Nanobody mutations against a cupin domain protein

The target is a cupin domain protein from Egicoccus halophilus.

Target sequence: MPFRGSDRDGTRQSGAHMNEQASSNPNVDERTPTPPVDLQEVGTQLMEEARGHDSGRAALTLTPTGGGPLKQTLLALCAGQGLAEHPSPGPATIQVLTGVGTLTSGGDELRLTPGSWAPVPLDRHAVSAEEDLLALLTVVPGTR

Starting nanobody, numbered sequentially like the target: EVQLVESGGGLVQAGGSLRLSCVASGITLNRFMMAWYRQPPGNERDWVATIVLNLIKQADSVKGRFTVSRDNAKNTLYLQMNSLEPEDTATYYCWDNLSNIWGQGTLVTVSS

In silico complex, binder last:
């Protein structure tokens, strides 16, 4: 059972503690919203970047630093390429937008197709692309 | 320390042009979603334009008149404003999505 925050003896300013203040406020009362981003359109550009890299991959972090623990990253992998085996930094999911790939963990393989959503194991895992793969990774990294 | 600094504002007559610059330090601009906003006197900040990778989107009110570009070697975002109208009078801000940081703004005044 991993400990997080809740186990520290360090006195917290409980009460008003919360990240709300730090991340929160490009004051909605003081600006109009940024228009939504079309991930298919961005993904097409990101795949072009991936094709230009020797690794055949590119990634784009979508979530701001300091906006809270949630991280979302758009990942482009050219067919035949992938991410080498590595542990997840925290609870995570993968959602496929286009293409076909495989999530591998512990000897098990799960095929990913457009519209697939899968939890990513905390243990070591790998992702490979059978077809040019565009996927959205979501993770909440461990605080410790 | 991460900072964004806008420059290039000033007084210009209607029909004129200005180019605004936003210089970043402490971060690299080449991958992040960035945007230009403007705040007319007494109003909220209105979205003007966004750049993500090489994709550029602009508010309808400035489409065809304003152009966004980025020079990664200089870590600078630009807003080229042409055919300026008095309604373009505002303090212009750049914003970086990933750091969630704003610049201090640069004032553009368009006189009739």
């Amino acid at each position: 059972m991993p400990f997080r925050g809740s186990d520290r003896d360090g006195t917290r300013q409980s009460g008003a503690h919360m990240n709300e203040q730090a991340s929160s406020n490009p004051n909605v009362d003081e600006r109009t919203p940024t228009p939504p981003v079309d991930l298919q359109e961005v993904g097409t550009q990101l795949m072009e970047e991936a094709r230009g890299h020797d690794s055949g991959r590119a990634a784009l972090t979508l979530t701001p630093t300091g906006g809270g623990p949630l991280k979302q990253t758009l990942l482009a992998l050219c067919a035949g390429q992938g991410l080498a085996e590595h542990p997840s930094p925290g609870p995570a999911t993968i959602q496929v937008l286009t293409g076909v790939g495989t999530l591998t963990s512990g000897g098990d393989e799960l095929r990913l197709t457009p519209g697939s959503w899968a939890p990513v194991p905390l243990d070591r895992h790998a992702v490979s692309a059978e077809e040019d793969l565009l996927a959205l990774l979501t993770v909440v990294p461990g605080t410790r | 320390e991460v900072q964004l600094v806008e420059s290039g504002g000033g007084l210009v007559q209607a029909g004129g042009s200005l180019r605004l610059s936003c210089v970043a330090s402490g971060i690299t601009l080449n991958r992040f979603m960035m945007a230009w906003y403007r705040q007319p006197p007494g109003n909220e900040r209105d979205w003007v334009a966004t750049i993500v990778l090489n994709l550029i989107k602009q508010a309808d009110s400035v489409k065809g008149r304003f152009t966004v570009s980025r020079d990664n070697a200089k870590n600078t975002l630009y807003l080229q404003m042409n055919s300026l109208e008095p309604e373009d009078t505002a303090t212009y801000y750049c914003w970086d999505n990933l750091s969630n940081i704003w610049g201090q703004g640069t004032l553009v005044t368009v006189s009739s």

Every structure and binding outcome described here is a computational prediction, with nothing measured.

1. What happens when the binder's Leu53 goes to Ala in CDR2 and Asn100 to Arg in CDR3? The mutant ranks far lower than the starting design, which remains the incumbent. Leu53 lies against the target's helix at Gln45 and Leu46 and its strand at Leu60, while Asn100 only grazes target Pro64. The mutant cannot be placed reliably. Alanine probably leaves that largely hydrophobic patch uncovered, though the long, charged arginine may also contribute.

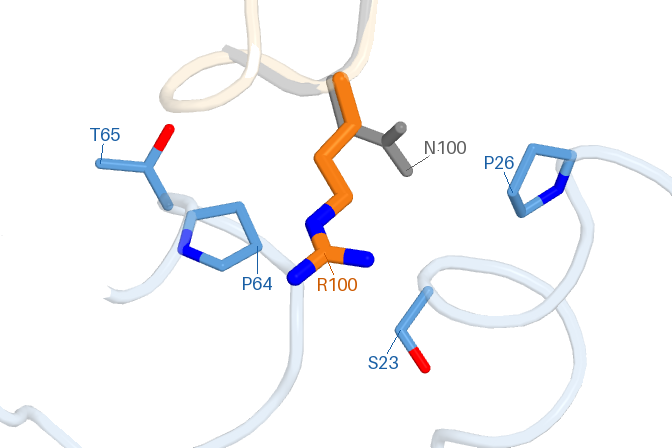
Asn100 to Arg, overlaid on the earlier pose near target Pro64 and Thr65, with the old side chain gray, the new one orange and target residues blue. Each close-up shows one of several predicted models, with close polar atoms joined by dashes; the description keeps to bonds found in a majority of the models.

2. How does the binder fare with Arg31 to Asn in CDR1 and Leu55 to Thr in CDR2? The pair is expected to reduce affinity and is dropped. Binder Arg31 forms a salt bridge with target Glu49 and a hydrogen bond to the backbone of target Ala59; Leu55 rests on the target helix at Glu41, Val42 and Gln45. No dependable pose emerges. Asparagine lacks the charge for the bridge and threonine offers less nonpolar surface, so either could matter.

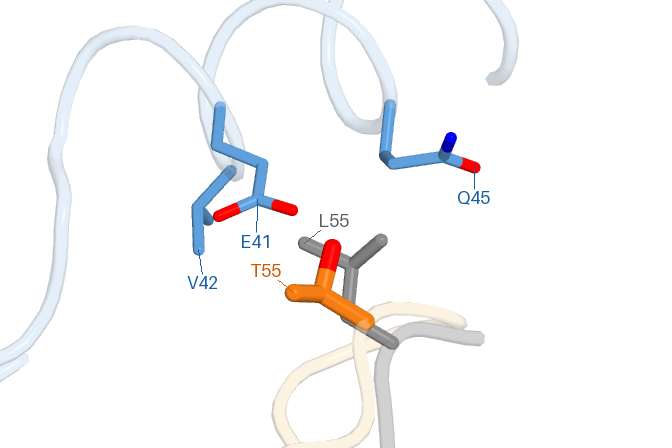
Leu55 to Thr beside target Glu41, Val42 and Gln45.

3. What if the binder's Arg31 to Asn is paired with Asn97 to Phe in CDR3? The modelled interface deteriorates sharply, and the incumbent stays. Asn97 skims the target loop from Leu62 to Pro64, but the mutant's contacts are too uncertain to read. Besides the loss of arginine's charge, a bulky ring may suit this stretch poorly.

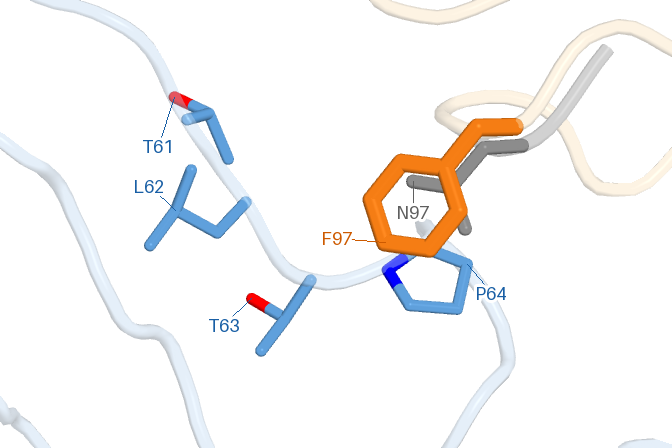
Asn97 to Phe, overlaid on the earlier pose along target Thr61 to Pro64.

4. What comes of Thr50 to Pro and Leu55 to Phe in the binder's CDR2, with Leu98 to Phe and Ser99 to Thr in CDR3? This mutant ranks far lower and is discarded. Thr50 and Ser99 only brush target Thr34 and Thr65, respectively, whereas Leu98 contacts target Thr61, Pro64 and Thr65 and pairs backbones with the last. With no reliable pose, the cause is open: proline could distort the binder's backbone, or the rings could crowd the target.

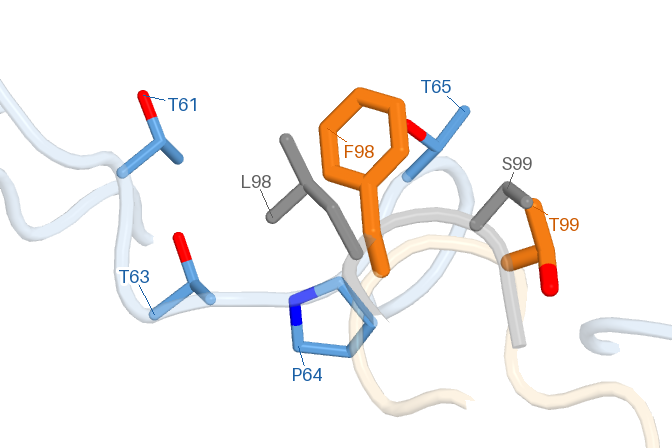
Leu98 to Phe and Ser99 to Thr near target Thr61, Pro64 and Thr65.

5. How do the binder's Phe32 to Tyr in CDR1 and Val52 to Ile in CDR2 affect the complex? The modelled interface improves, and this mutant becomes the incumbent. Phe32 has no consistent partner, but Tyr32 reaches target Leu60. Ile52 keeps valine's contact with target Val42 and also extends to Leu60. Both side chains are slightly larger, and together they plausibly bury this hydrophobic strand residue more fully.

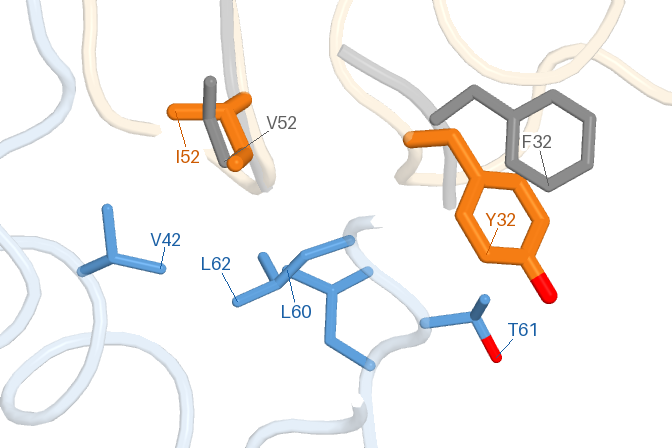
Val52 to Ile and Phe32 to Tyr near target Val42 and Leu60, with the old binder overlaid on the new pose.

6. Where do Ile52 to Pro, Leu55 to Tyr, Asn97 to Lys and Leu98 to Val leave the binder? They are expected to reduce affinity greatly, and none is kept. In the incumbent, Ile52 spans target Val42 and Leu60, Leu55 meets the helix, and Asn97 and Leu98 hydrogen-bond to the backbone of target Leu62 and Thr65, respectively. The mutant yields no trustworthy pose. Both CDR2 packing and CDR3 bonding may suffer, so no single mutation can be blamed.

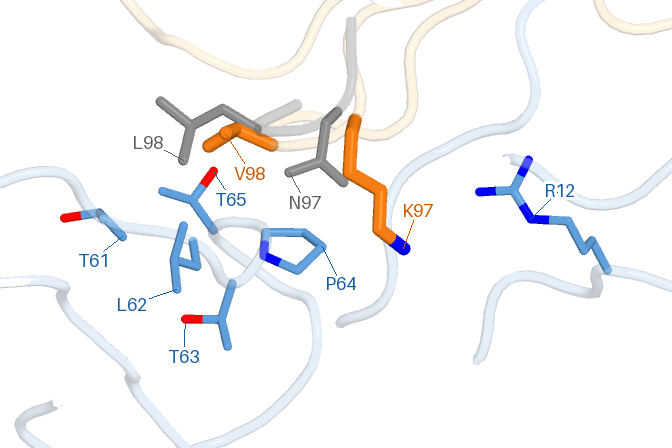
Leu98 to Val and Asn97 to Lys, overlaid on the earlier pose along target Thr61 to Thr65.

7. What is the effect of Arg31 to Pro, Tyr32 to Met, Leu53 to Met and Asn54 to Glu across the binder's CDR1 and CDR2? The mutant ranks about level with the incumbent, which is retained. Pro31 gives up arginine's salt bridge and hydrogen bond. In a shifted pose, Met32 still touches target Leu60, Met53 trades Leu60 for target Glu49, and Glu54 leans on target Gln45. The salt bridge therefore seems dispensable, at least when other contacts compensate.

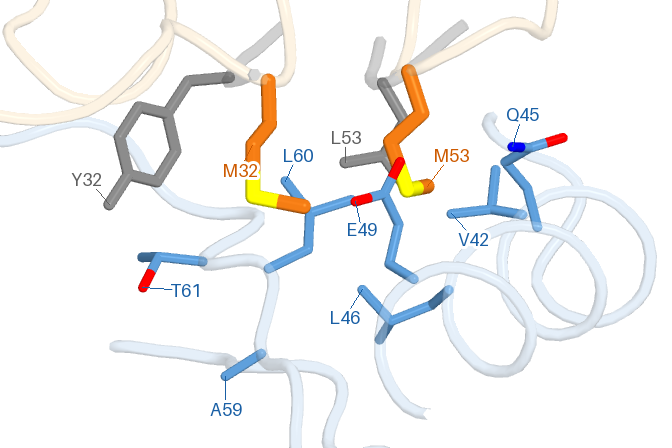
Leu53 to Met and Tyr32 to Met near target Gln45, Leu46, Glu49 and Leu60.

8. How does a binder carrying Arg31 to Ala, Leu55 to Met, Asn97 to Asp and Leu98 to Ser compare? It ranks far lower, leaving the incumbent in place. The mutations touch residues that engage the target's helix, strand and following loop, and no convincing pose results. One possible cause is that aspartate, unlike asparagine, has no side-chain NH to offer the backbone of target Leu62.

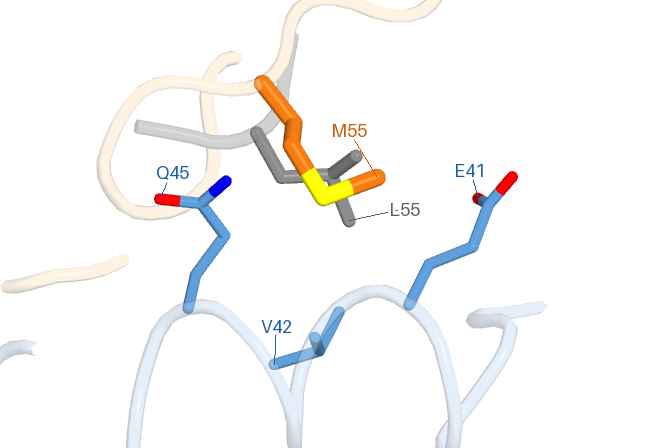
Leu55 to Met beside target Glu41, Val42 and Gln45.

9. What follows from Asn97 to Pro and Leu98 to Pro in the binder's CDR3? The modelled interface deteriorates, so both are dropped. Pro98 keeps a backbone hydrogen bond with target Thr65 and sits against target Pro64. Pro97, however, cannot donate a hydrogen bond, and the link to target Leu62 disappears. The pose moves and binder Tyr32 leaves target Leu60, losses that probably outweigh the new packing.

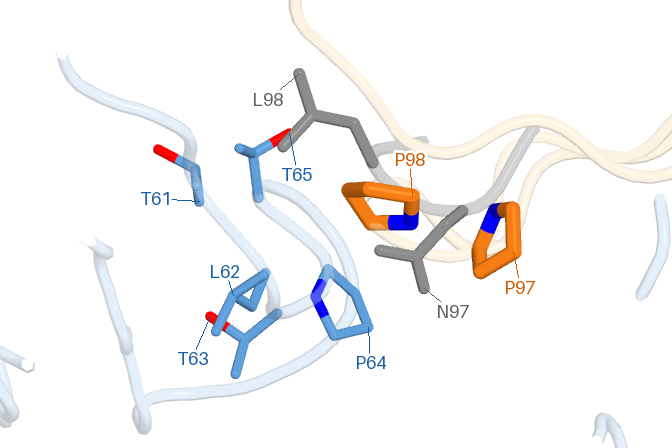
Leu98 to Pro and Asn97 to Pro along target Thr61 to Thr65.

10. What do Leu53 to Val, Asn54 to Gly, Lys57 to Gln and Leu98 to Ala do for the binder? Together they are expected to enhance affinity, making this the new incumbent. Val53 meets target Gln45 and Glu49, and the backbone of Gly54 hydrogen-bonds to that glutamine. In CDR2, Gln57 exchanges lysine's salt bridge to target Glu41 for contact with target Pro35 and a hydrogen bond to the backbone of Pro36. Ala98 keeps the backbone pairing with target Thr65 and touches target Thr61. As the pose shifts, binder Arg31 loses its salt bridge, while Tyr32 gains target Leu46, Glu49 and Ala58. Smaller side chains may let the binder settle closer, though the credit belongs to the set.

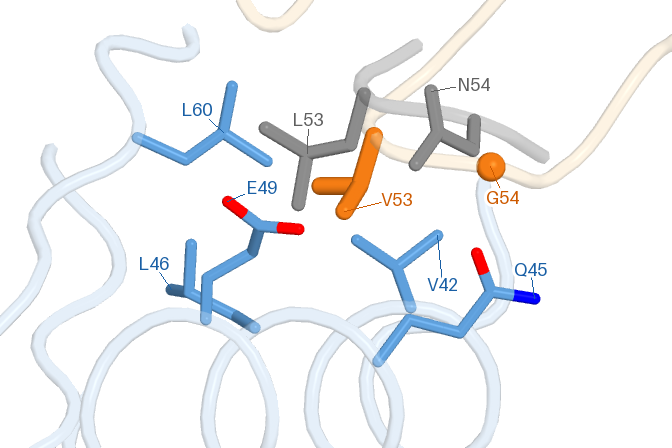
Leu53 to Val and Asn54 to Gly beside target Gln45, Leu46 and Glu49.

11. What results from Val53 to Ile and Gly54 to Glu in the binder's CDR2? A steep fall in rank rules this mutant out. Val53 and Gly54 sit against the target helix around Gln45, and their replacements give no credible pose. Glu54 is tolerated in mutant 7, so its effect probably depends on context; the shifted pose may leave less room for added bulk.

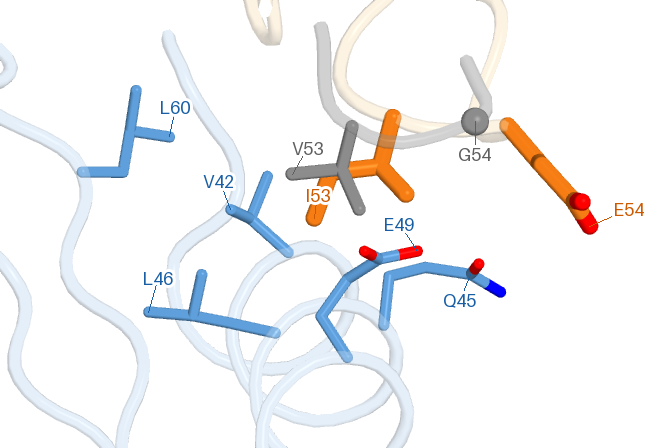
Val53 to Ile and Gly54 to Glu beside target Gln45, Leu46 and Glu49.

12. How does the complex respond to the binder's Tyr32 to Asp and Ser99 to His? The modelled interface deteriorates greatly, and the incumbent holds. Tyr32 covers target Leu46, Glu49 and Ala58 to Leu60, whereas Asp32 scarcely reaches Leu60. His99 loses serine's faint contact with target Thr65. The pose moves, and binder Arg31 regains its salt bridge without rescuing the mutant. The likeliest cause is a short acid on a largely nonpolar patch beside a glutamate.

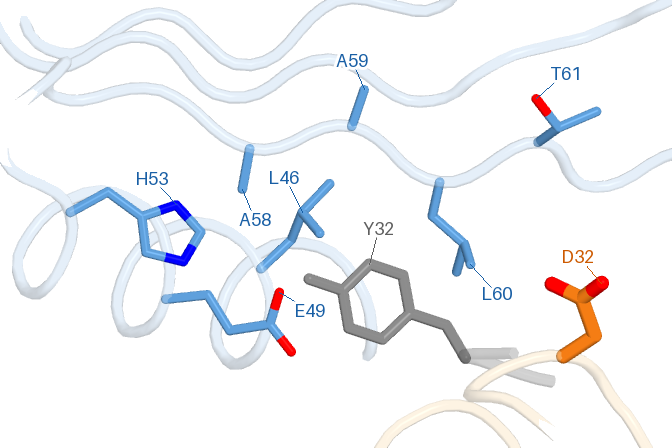
Tyr32 to Asp among target Leu46, Glu49, Ala58, Ala59 and Leu60.

13. What about Met33 to Tyr in the binder's CDR1 with Leu55 to Val in CDR2? The mutant ranks higher and takes over as the incumbent. Met33 touches only target Leu60; Tyr33 keeps that contact, adds target Val37 and hydrogen-bonds to target Thr34. Val55 meets target Val42 as well as Glu41, and binder Ile52 regains Leu60. Tyrosine's ring and hydroxyl appear to suit this mixed surface, although valine may share the credit.

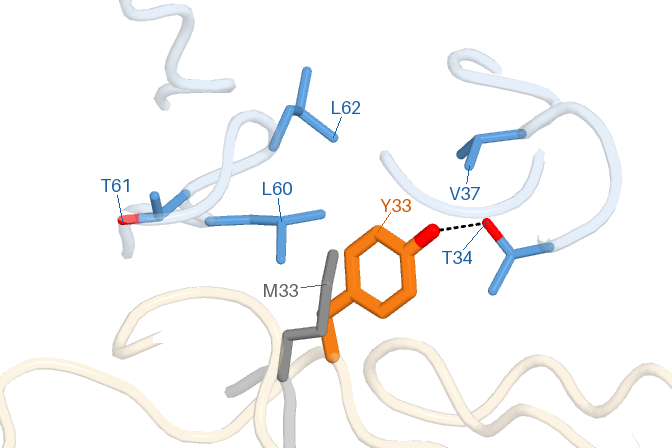
Met33 to Tyr near target Thr34, Val37 and Leu60.

14. How do Gly54 to Lys and Asn97 to Tyr change the binder's standing? They are expected to reduce affinity substantially and are not adopted. Lys54 rests on target Gln45. Tyr97 lies along target Leu62 to Pro64 and keeps the hydrogen bond to Leu62's backbone, but loses the one to Thr61. The pose shifts, pulling framework Tyr37 off target Arg31 and Thr34 and breaking framework Arg45's backbone bond with target Thr32. The added bulk seems to gain local contact at the expense of the wider fit.

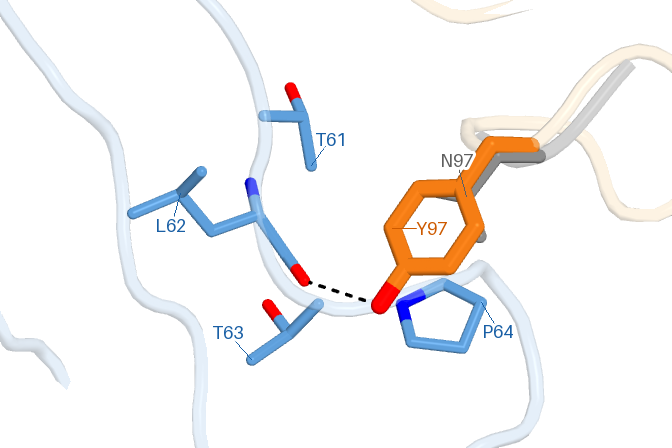
Asn97 to Tyr along target Thr61 to Pro64, with the old binder overlaid on the new pose.

15. What happens with the binder's Ile52 to Leu and Asn100 to Gln? The mutant ranks far lower, so the incumbent stands. Ile52 nestles among target Val37, Val42 and Leu60, while Asn100 now contacts target Pro64 and Thr65 and hydrogen-bonds to the latter's backbone. The mutant has no well-defined pose. Both swaps preserve the chemistry, suggesting that branching or length matters at one or both sites.

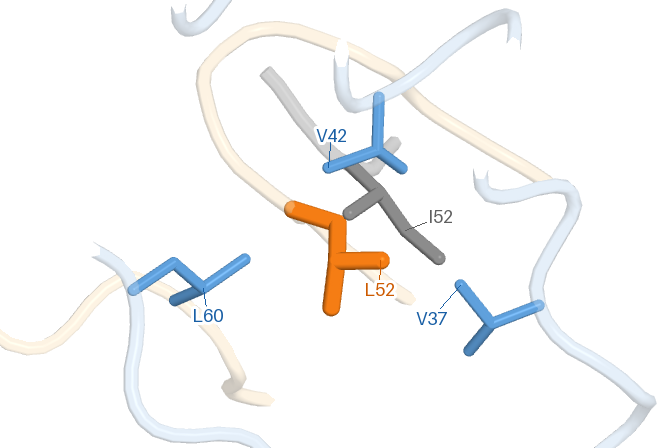
Ile52 to Leu among target Val37, Val42 and Leu60.

16. What is the result of Gln57 to Ile and Ala98 to Leu in the binder? The modelled interface deteriorates, and neither mutation is kept. Ile57 still touches target Pro35 but cannot make glutamine's hydrogen bond to Pro36. Leu98 makes the same contacts as alanine, so its extra bulk brings no evident benefit. In the altered pose, binder Tyr33 loses target Thr34 and Val37, and binder Asn30 loses its bond to target Ala59, which probably adds to the decline.

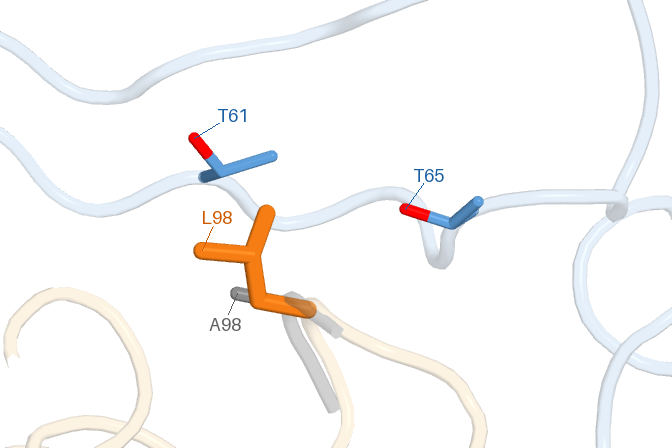
Ala98 to Leu beside target Thr61 and Thr65.

The best design overall is mutant 13, which ranks far higher than the start and has a confidently predicted interface. It carries Phe32 to Tyr, Met33 to Tyr, Val52 to Ile, Leu53 to Val, Asn54 to Gly, Leu55 to Val, Lys57 to Gln and Leu98 to Ala.

Final sequence: EVQLVESGGGLVQAGGSLRLSCVASGITLNRYYMAWYRQPPGNERDWVATIIVGVIQQADSVKGRFTVSRDNAKNTLYLQMNSLEPEDTATYYCWDNASNIWGQGTLVTVSS

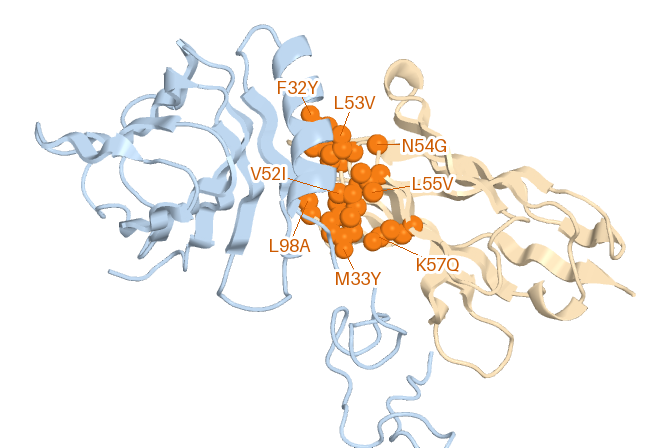
The whole final complex, with the target pale blue, the binder pale orange and side chains that differ from the start as orange spheres.

For this target, the predictions favor covering the hydrophobic surface at its Val37, Val42, Leu46 and Leu60 with binder Tyr32, Tyr33 and Ile52. Against the target helix, they favor compact side chains: valine at binder positions 53 and 55, and glycine at 54.

Around that core, the models favor neutral hydrogen bonding to the target's backbone: binder Asn30 to Ala59, Gln57 to Pro36, Asn97 to Thr61 and Leu62, and Ala98 and Asn100 to Thr65. Framework Tyr37, Arg45 and Trp47 hold the target loop from Glu30 to Pro35 and appear worth preserving, while the starting salt bridges seem optional.

The predictions disfavor an acid at binder position 32, rings at 55, added bulk at 54 in the final pose, and replacements for Ile52, Asn97 or Asn100. Because every mutant combines mutations, these preferences are inferred from groups of changes.